Mutating a nanobody against a bacterial PilZ domain-containing protein

A phenylalanine near the target's C-terminus offers an aromatic ring to a binding site made of strands and loops. The target is a bacterial PilZ domain-containing protein, possibly a single domain of it, and the binder is a nanobody. All structures and outcomes here are computed predictions, untested by experiment.

Target sequence: MITSTKERRAFQRMIINAPVTVFQQQQVLEGVCRDLSANGMGIAVAEHQLDVSQPIRVSLATNNNLLPPFEALARIIRVLEEEDGLLLAIEFQSQA

Starting nanobody: QLQLVESGGGLVQAGGSLRLSCTASGSALIMGWFRQGPGKEREFVASILVSIGNTYYVDSVKGRFTISRDNAKNTLYLQMNSLKSEDTAVYYCAAYTYSGGYLTVHWGKGTRVTVSS

Computed backbone of the complex, before any changes:
Amino acid sequence: MITSTKERRAFQRMIINAPVTVFQQQQVLEGVCRDLSANGMGIAVAEHQLDVSQPIRVSLATNNNLLPPFEALARIIRVLEEEDGLLLAIEFQSQA
Amino acid sequence: QLQLVESGGGLVQAGGSLRLSCTASGSALIMGWFRQGPGKEREFVASILVSIGNTYYVDSVKGRFTISRDNAKNTLYLQMNSLKSEDTAVYYCAAYTYSGGYLTVHWGKGTRVTVSS
């Protein structure tokens, strides 16, 4: 049963599927944000040559009016192999 | 549900300053400010990644506007300096939460800023 329309006008829900760019030194890798938490992000990539022991910079600068752009330094916590690619689990880092 | 209450809008002369506030009833991953001027679509102004404090600005406000957050009070601020007539708009606080595979944006009701020449 559909309820009050007032509640639907106060917020919008979307499935995360936002393009992200990952930078490490001179490497640039395109990926897709699959999940987002207070401390990190899951990024789907086809493959990568990143050094998992070194920091990365993540940039989400989409033309999506519902998702604000941001950039953050991060470290790679885990790399999970999946059927059609890899999932990078990253943790945001404070600026030094 | 997450509630956002903005304040601090008003009438100000060009070149002046205002500070907007937004108090949130709960936690968010990202908070930000958007604005909608007369006859225009809502546009991004500034954002902050709550966990680590990184900020991001639209080019037209860089150097003039500063987004910040008081963690203890769960309050987001927008310090607006060197105001121009083009900054006249209703300013909306936005907060982003993630749960169950969905990213949800929550909006405040807005606070009006009018910059007179």
């Amino acid at each position: 049963m559909i309820t009050s329309t007032k509640e639907r006008r106060a917020f919008q829900r979307m499935i995360i599927n936002a393009p992200v760019t990952v930078f490490q030194q001179q490497q640039v890798l395109e990926g897709v944000c699959r999940d987002l938490s207070a401390n990190g992000m899951g990024i789907a990539v086809a493959e990568h040559q990143l050094d998992v022991s070194q920091p990365i910079r993540v940039s989400l600068a989409t033309n999506n009016n519902l998702l604000p752009p941001f950039e953050a330094l991060a470290r790679i916590i885990r790399v999970l192999e999946e059927e059609d690619g890899l999932l990078l689990a990253i943790e945001f880092q404070s600026q030094a | 549900q997450l509630q956002l209450v903005e304040s601090g809008g008003g009438l100000v002369q060009a070149g002046g300053s205002l500070r907007l506030s937004c108090t949130a009833s709960g936690s968010a991953l990202i908070m930000g400010w958007f604005r909608q001027g007369p006859g225009k679509e809502r546009e991004f102004v500034a954002s902050i990644l709550v966990s680590i404090g990184n900020t991001y600005y639209v080019d037209s406000v860089k150097g003039r506007f500063t987004i910040s957050r008081d963690n203890a009070k769960n309050t987001l601020y927008l310090q607006m300096n060197s105001l121009k007539s083009e900054d006249t708009a209703v300013y909306y606080c936005a907060a982003y939460t993630y749960s169950g595979g969905y990213l949800t944006v929550h909006w405040g009701k807005g606070t009006r800023v009018t910059v007179s020449s």

Numbering runs sequentially along each chain, without an antibody scheme. Mutated residues always belong to the binder, and the residues they touch to the target. Each variant is built on and compared with the reference, the best design so far.

The first variant has tyrosine in place of Ile52, which lies against target Phe92, Gln93 and Ser94, and asparagine in place of Gly101, which grazes Met14, Ile15 and Ile16. The calculation strongly favors it, and it becomes the reference. The pose shifts: Tyr52 keeps Phe92 and Gln93 and hydrogen-bonds to Asn39, while Asn101 rests on Met14. A ring with a polar tip plausibly suits this mixed surface, but neither mutation is isolated.

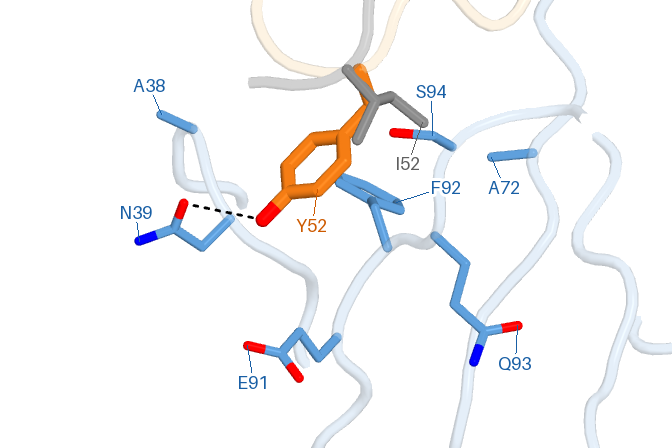
Tyrosine (orange) in place of Ile52 (gray), with target residues including Asn39 and Phe92 in blue. In every panel, a dashed line is a polar contact in that particular model; the description keeps to bonds found in a majority of the models.

Next come histidine in place of Tyr52, leucine in place of Asn54 and histidine in place of Tyr98. The original residues hydrogen-bond to Asn39, the Gln93 backbone and the Leu36 backbone, respectively. The set is predicted to be strongly deleterious. No reliable pose emerges, perhaps partly because leucine's side chain cannot hydrogen-bond.

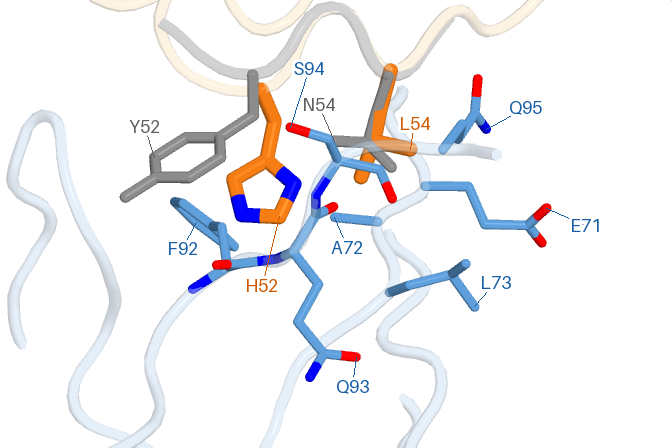
Histidine and leucine in place of Tyr52 and Asn54, near target Phe92 and Gln93.

Arginine in place of Leu29 joins aspartate in place of Ser51 and phenylalanine in place of Tyr56. Leu29 covers Leu36 through Ala38, Ser51 meets Ala38, and Tyr56 touches Pro69 and Phe70. The calculation heavily disfavors this variant. Its placement is uncertain, and new charges beside an uncharged patch may be responsible.

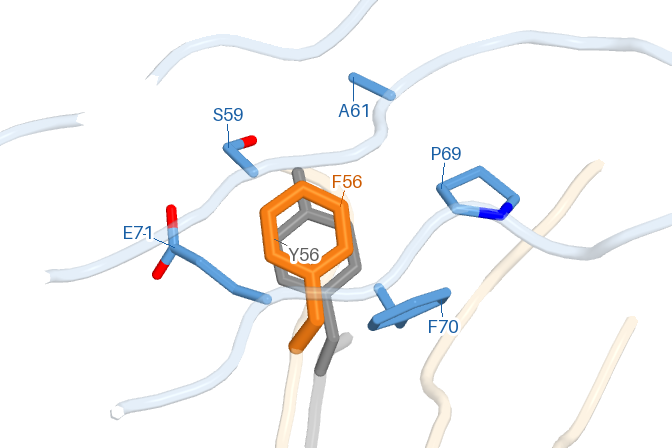
Phenylalanine in place of Tyr56, near target Pro69 and Phe70.

Another variant carries isoleucine in place of Ser51, beside Ala38; leucine in place of Asn54, beside Ala72, Gln93 and Gln95; and valine in place of Tyr96, on Leu66 through Pro68. It is strongly disfavored. With no dependable pose, lost polar groups and a lost ring are only candidate causes.

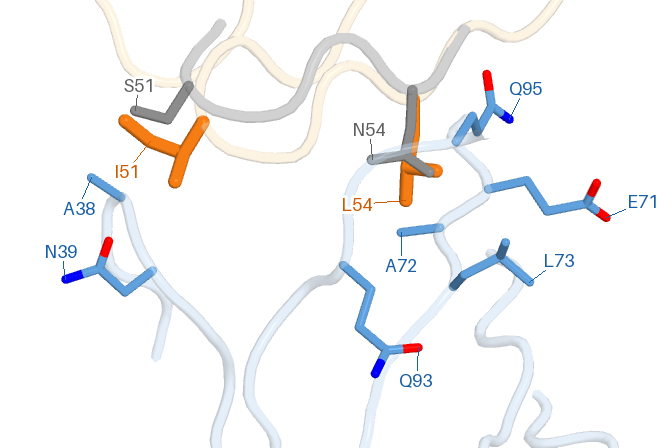
Isoleucine and leucine in place of Ser51 and Asn54, near target Ala38 and Gln93.

Phenylalanine in place of Leu49 and glycine in place of Tyr52 both alter residues touching Phe92. The predicted effect is severely deleterious. The binder cannot be placed confidently, suggesting that a ring at 49 does not substitute for the one at 52.

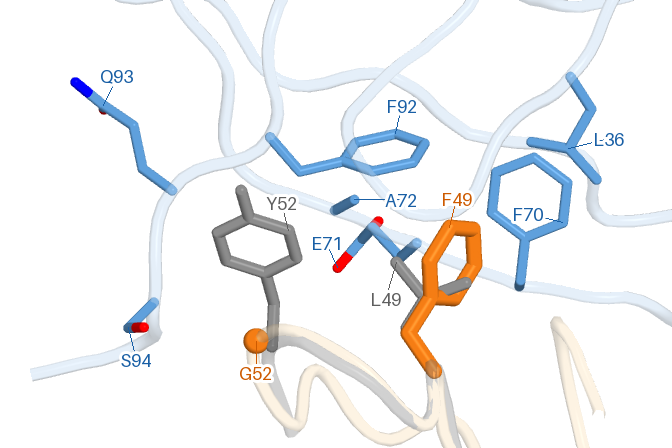
Phenylalanine and glycine in place of Leu49 and Tyr52, near target Phe92.

Glutamate in place of Ile30 is paired with tyrosine in place of Ser47. Ile30 touches Leu36 and Pro68, while Ser47 meets Pro68 and hydrogen-bonds to the Pro69 backbone. The calculation strongly disfavors the pair and leaves the pose unresolved. Charge and bulk may fit poorly against these prolines.

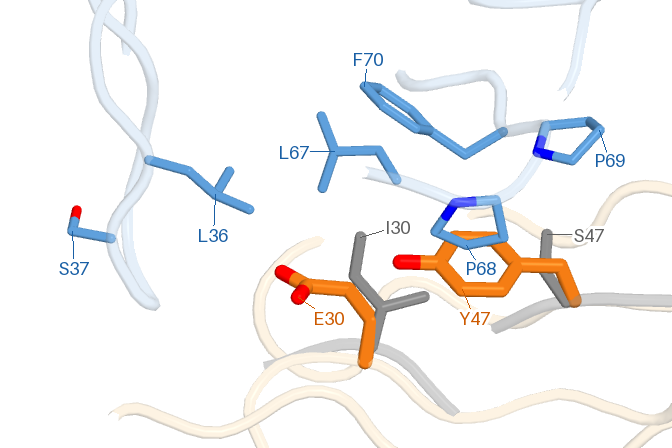
Glutamate and tyrosine in place of Ile30 and Ser47, near target Pro68 and Pro69.

Glycine in place of Tyr52, phenylalanine in place of Tyr98 and glycine in place of Asn101 follow. Tyr52 contacts Asn39, Phe92 and Gln93, and the other two meet Met14. This combination is predicted to be highly deleterious. No trustworthy pose remains, possibly because the glycines remove packing surface and loosen the loops.

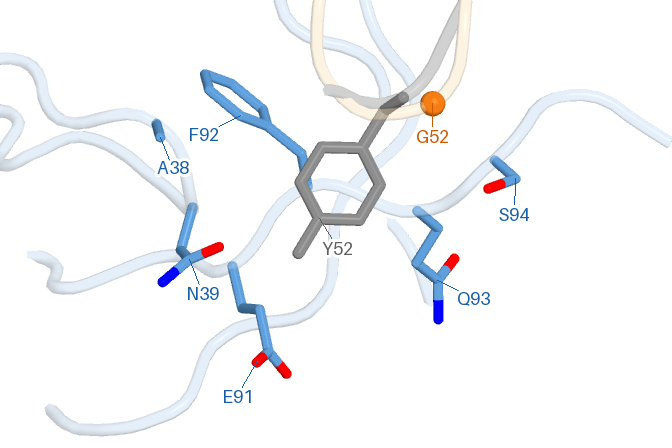
Glycine in place of Tyr52, near target Asn39 and Phe92.

Valine in place of Tyr52 and glycine in place of Asn101 revisit those contacts, together with serine in place of Thr104, which has no steady partner. The result is predicted to be about neutral, and the reference stands. Val52 keeps Phe92 and Gln93 but loses Asn39, and Gly101 only brushes Met14 and Ile15. New packing elsewhere, including binder Ile30 on target Phe70, may compensate.

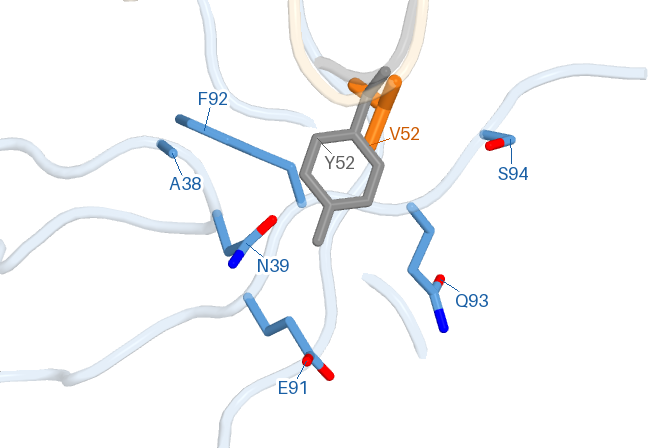
Valine in place of Tyr52, near target Phe92 and Gln93.

The next variant has serine in place of Gly53, phenylalanine in place of Tyr56 and tryptophan in place of Tyr96. Gly53 makes no lasting contact, Tyr56 touches Pro69 and Phe70, and Tyr96 spans Leu66 through Pro68. The calculation favors it, and all three mutations enter the reference. Phe56 adds Ala61 and Glu71, Trp96 sits on Pro68, and Ser53 skims Gln95. Binder Tyr52 trades its Asn39 hydrogen bond for a backbone bond with target Gln95. Better ring packing around the prolines is plausible, though the credit cannot be divided.

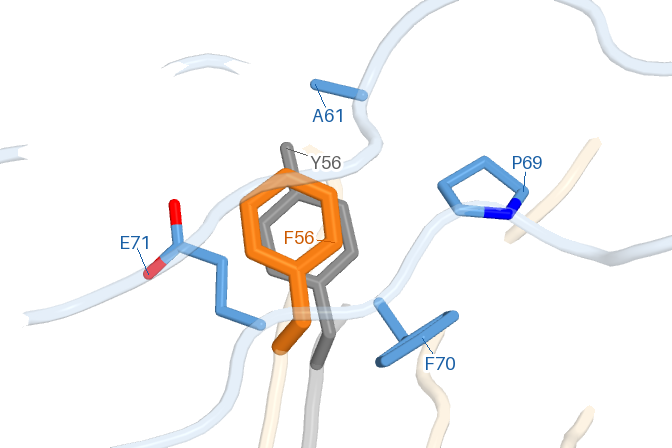
Phenylalanine in place of Tyr56, near target Ala61, Pro69 and Phe70.

Alanine in place of Leu29, which touches Ala38, comes with asparagine in place of both Ser51, which grazes Ser94, and Tyr52, which lies along Asn39 and Phe92 through Gln95. The variant is disfavored by a wide margin. Its pose is unreliable, conceivably because too much nonpolar surface is gone.

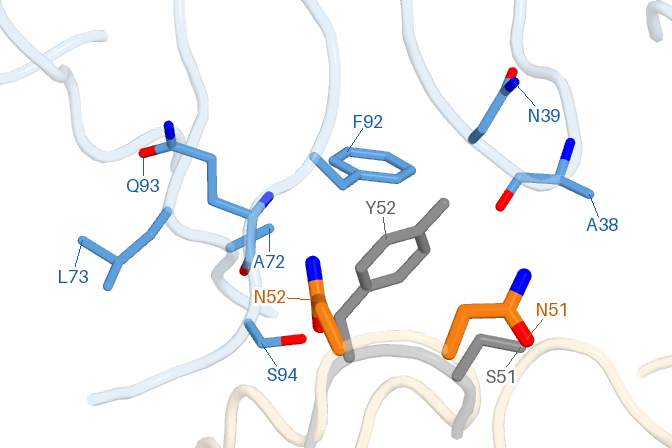
Asparagines in place of Ser51 and Tyr52, near target Phe92 and Ser94.

Phenylalanine in place of Tyr98 removes the hydroxyl from a residue that touches Gln12 and Ser37 and hydrogen-bonds to the Leu36 backbone. This is predicted to be strongly beneficial and is carried into the reference. Phe98 gives up that bond but adds Arg13 and Ala38, and binder Asn101 gains a hydrogen bond to the target's Arg13 backbone. The hydroxyl may have held the ring in a less useful position.

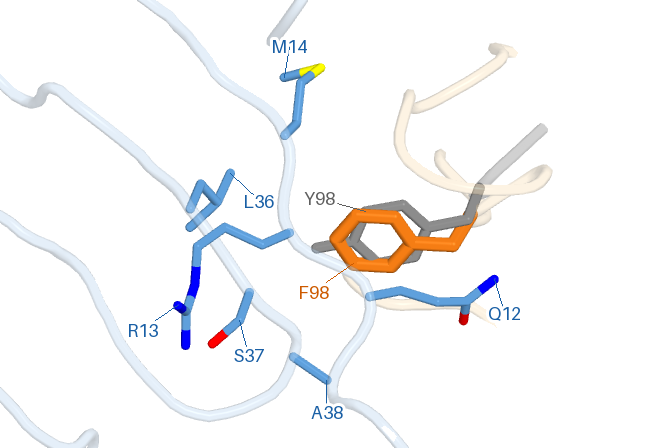
Phenylalanine in place of Tyr98, near target Gln12, Arg13 and Ser37.

Glutamate in place of Leu49, tyrosine in place of Ser51 and valine in place of Tyr102 are tried together. Leu49 rests on Phe92, while the others barely reach Ser94 and Met14, respectively. The calculation strongly disfavors them and finds no convincing pose. A carboxylate against Phe92 is one possible cause.

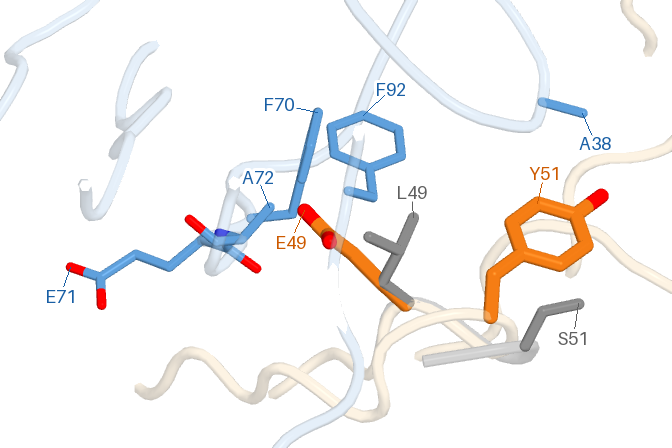
Glutamate and tyrosine in place of Leu49 and Ser51, near target Ala38 and Phe92.

Methionine in place of Trp96 changes a residue that covers Leu67 and Pro68 and hydrogen-bonds to the Leu66 backbone. The prediction is sharply deleterious. Met96 retains the packing partners without the bond, and the binder also loses hydrogen bonds to target Arg13 and Gln95. A rigid ring bearing a donor probably steadies the wider interface.

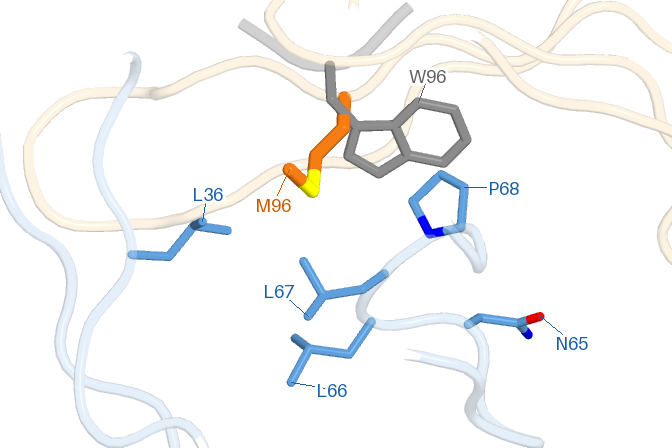
Methionine in place of Trp96, near target Leu66, Leu67 and Pro68.

Valine in place of Leu29, on Leu36 and Ala38, accompanies aspartate in place of Phe56, on Pro69 through Glu71, and phenylalanine in place of Leu103, on Met14 and Leu67. The set is heavily disfavored and yields no secure pose. Repulsion between binder Asp56 and target Glu71 could contribute.

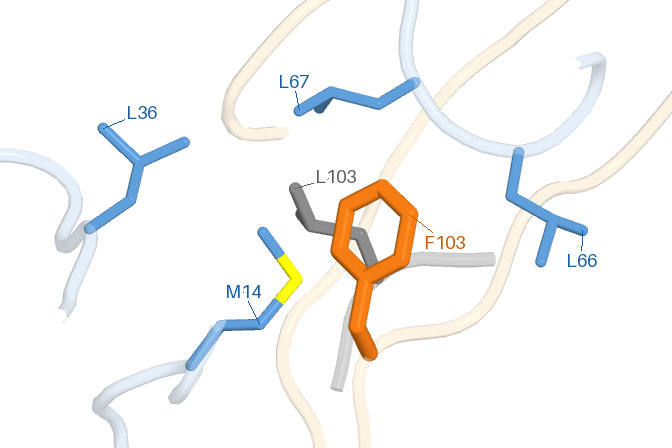
Phenylalanine in place of Leu103, near target Met14 and Leu67.

Valine in place of Tyr52 now appears alone. The tyrosine touches Asn39 and Phe92 through Ser94, and bonds backbone to backbone with Gln95. The calculation strongly disfavors the mutation. Val52 keeps only Phe92 and Gln93, and binder Gly100 and Asn101 lose hydrogen bonds to target Gln12 and Arg13. Since valine was tolerated in an earlier combination, the ring's value seems to depend on the surrounding sequence.

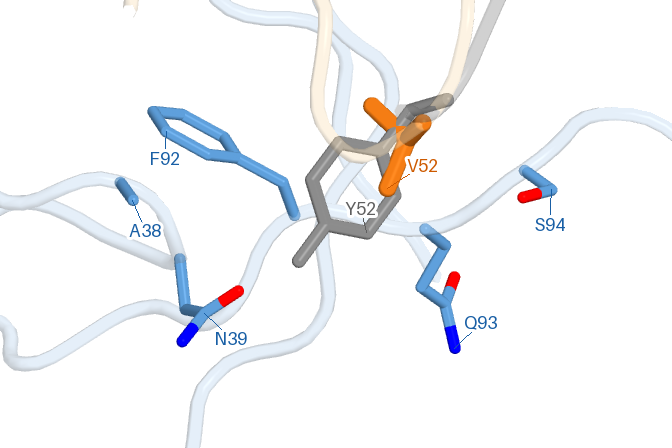
Valine in place of Tyr52, near target Asn39, Phe92 and Ser94.

Glycine in place of Tyr52 removes the same side chain entirely. It is predicted to be strongly deleterious. Gly52 has no persistent contact, and the same bonds to Gln12 and Arg13 disappear, suggesting that the tyrosine helps position the whole binder.

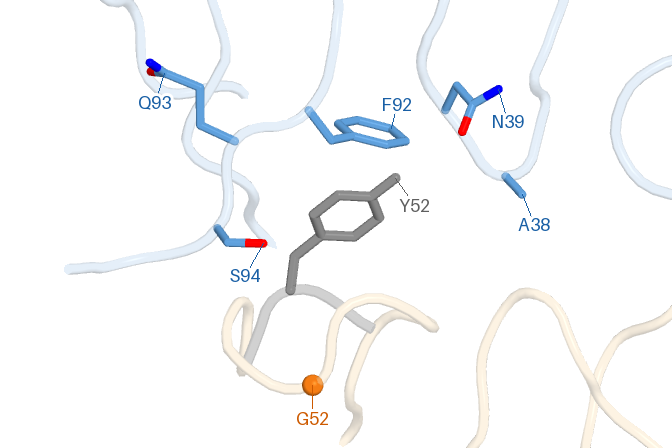
Glycine in place of Tyr52, near target Phe92, Gln93 and Ser94.

Threonine in place of Tyr52, beside Phe92, is combined with tyrosine in place of Phe98 and valine in place of Asn101, both beside Arg13. The calculation disfavors this greatly. Thr52 holds only Phe92 and Gln93, Tyr98 returns to Met14 and the Leu36 backbone, and Val101 touches Gln12. Reduced coverage at 52 and withdrawal from Arg13 may both matter.

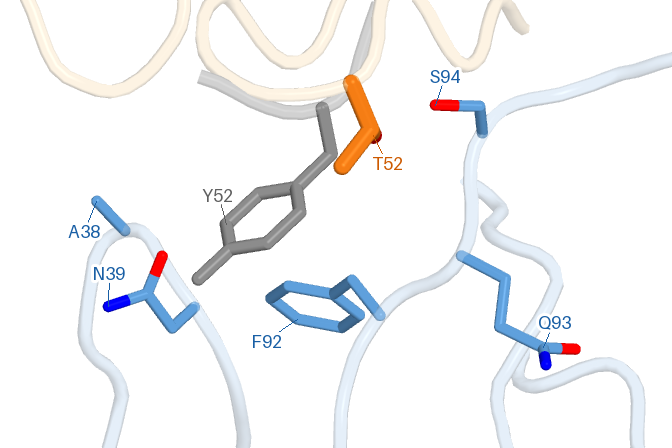
Threonine in place of Tyr52, near target Phe92 and Gln93.

Valine in place of Ile30, which touches Pro68 and Phe70, joins serine in place of Phe98 and aspartate in place of Asn101, the neighbors of target Arg13. A large deleterious effect is predicted. Val30 loses Phe70, Ser98 meets only Met14, and Asp101 merely grazes Arg13 through Ile15. The added charge apparently cannot make up for lost packing and the missing Arg13 hydrogen bond.

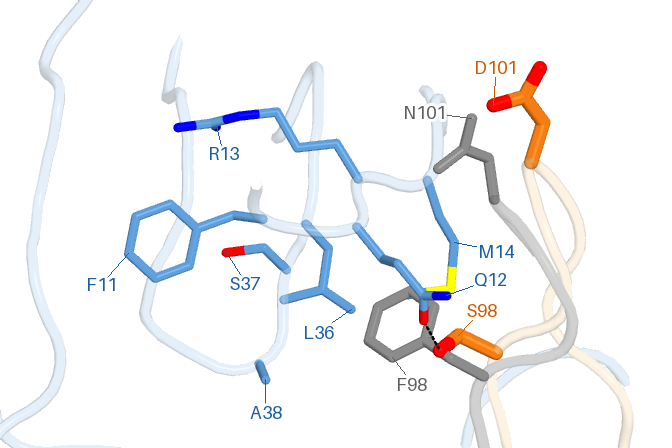
Serine and aspartate in place of Phe98 and Asn101, near target Arg13 and Met14.

Tryptophan in place of Leu49 and glycine in place of Tyr52, both at Phe92, come with glutamate in place of Trp96, on Leu66 through Pro68. The variant is strongly disfavored, with no credible pose. This fits the predicted cost of removing either original ring alone, and leaves Trp49's own effect unknown.

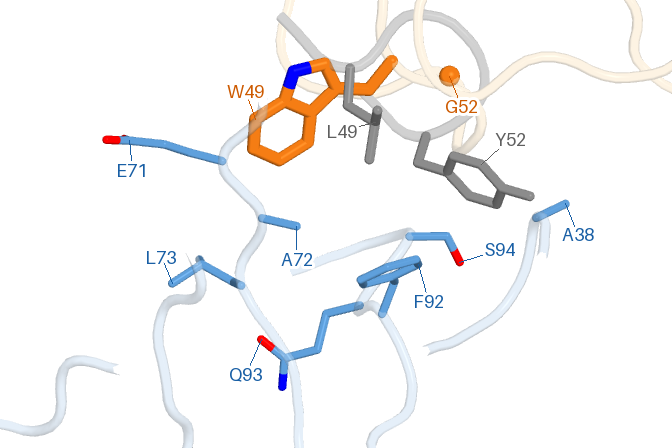
Tryptophan and glycine in place of Leu49 and Tyr52, near target Ala72 and Phe92.

The best design overall carries Tyr52, Ser53, Phe56, Trp96, Phe98 and Asn101. The calculation strongly favors it over the start and models its interface with confidence.

Final nanobody: QLQLVESGGGLVQAGGSLRLSCTASGSALIMGWFRQGPGKEREFVASILVSYSNTFYVDSVKGRFTISRDNAKNTLYLQMNSLKSEDTAVYYCAAWTFSGNYLTVHWGKGTRVTVSS

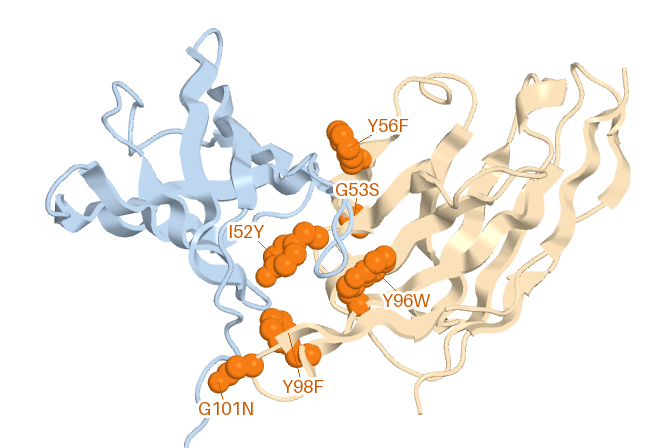
The final complex, with the target pale blue, the binder pale orange and side chains differing from the start as orange spheres.

Against this target, the predictions favor a binder with well-placed aromatic side chains. Single mutations support tyrosine at 52 along target Phe92 through Gln95, tryptophan at 96 on the Leu66 to Pro68 loop, and phenylalanine over tyrosine at 98 between Arg13 and Ala38. With less certainty, combined mutations and modelled contacts point to phenylalanine at 56, aliphatic residues at 29, 30, 49 and 103, and small, neutral polar residues at 47, 54 and 101 that hydrogen-bond to the target backbone. The predictions argue against removing the rings at 52 and 96 and, more tentatively, against adding charge at the nonpolar contacts or bulk at 47, 49 and 51.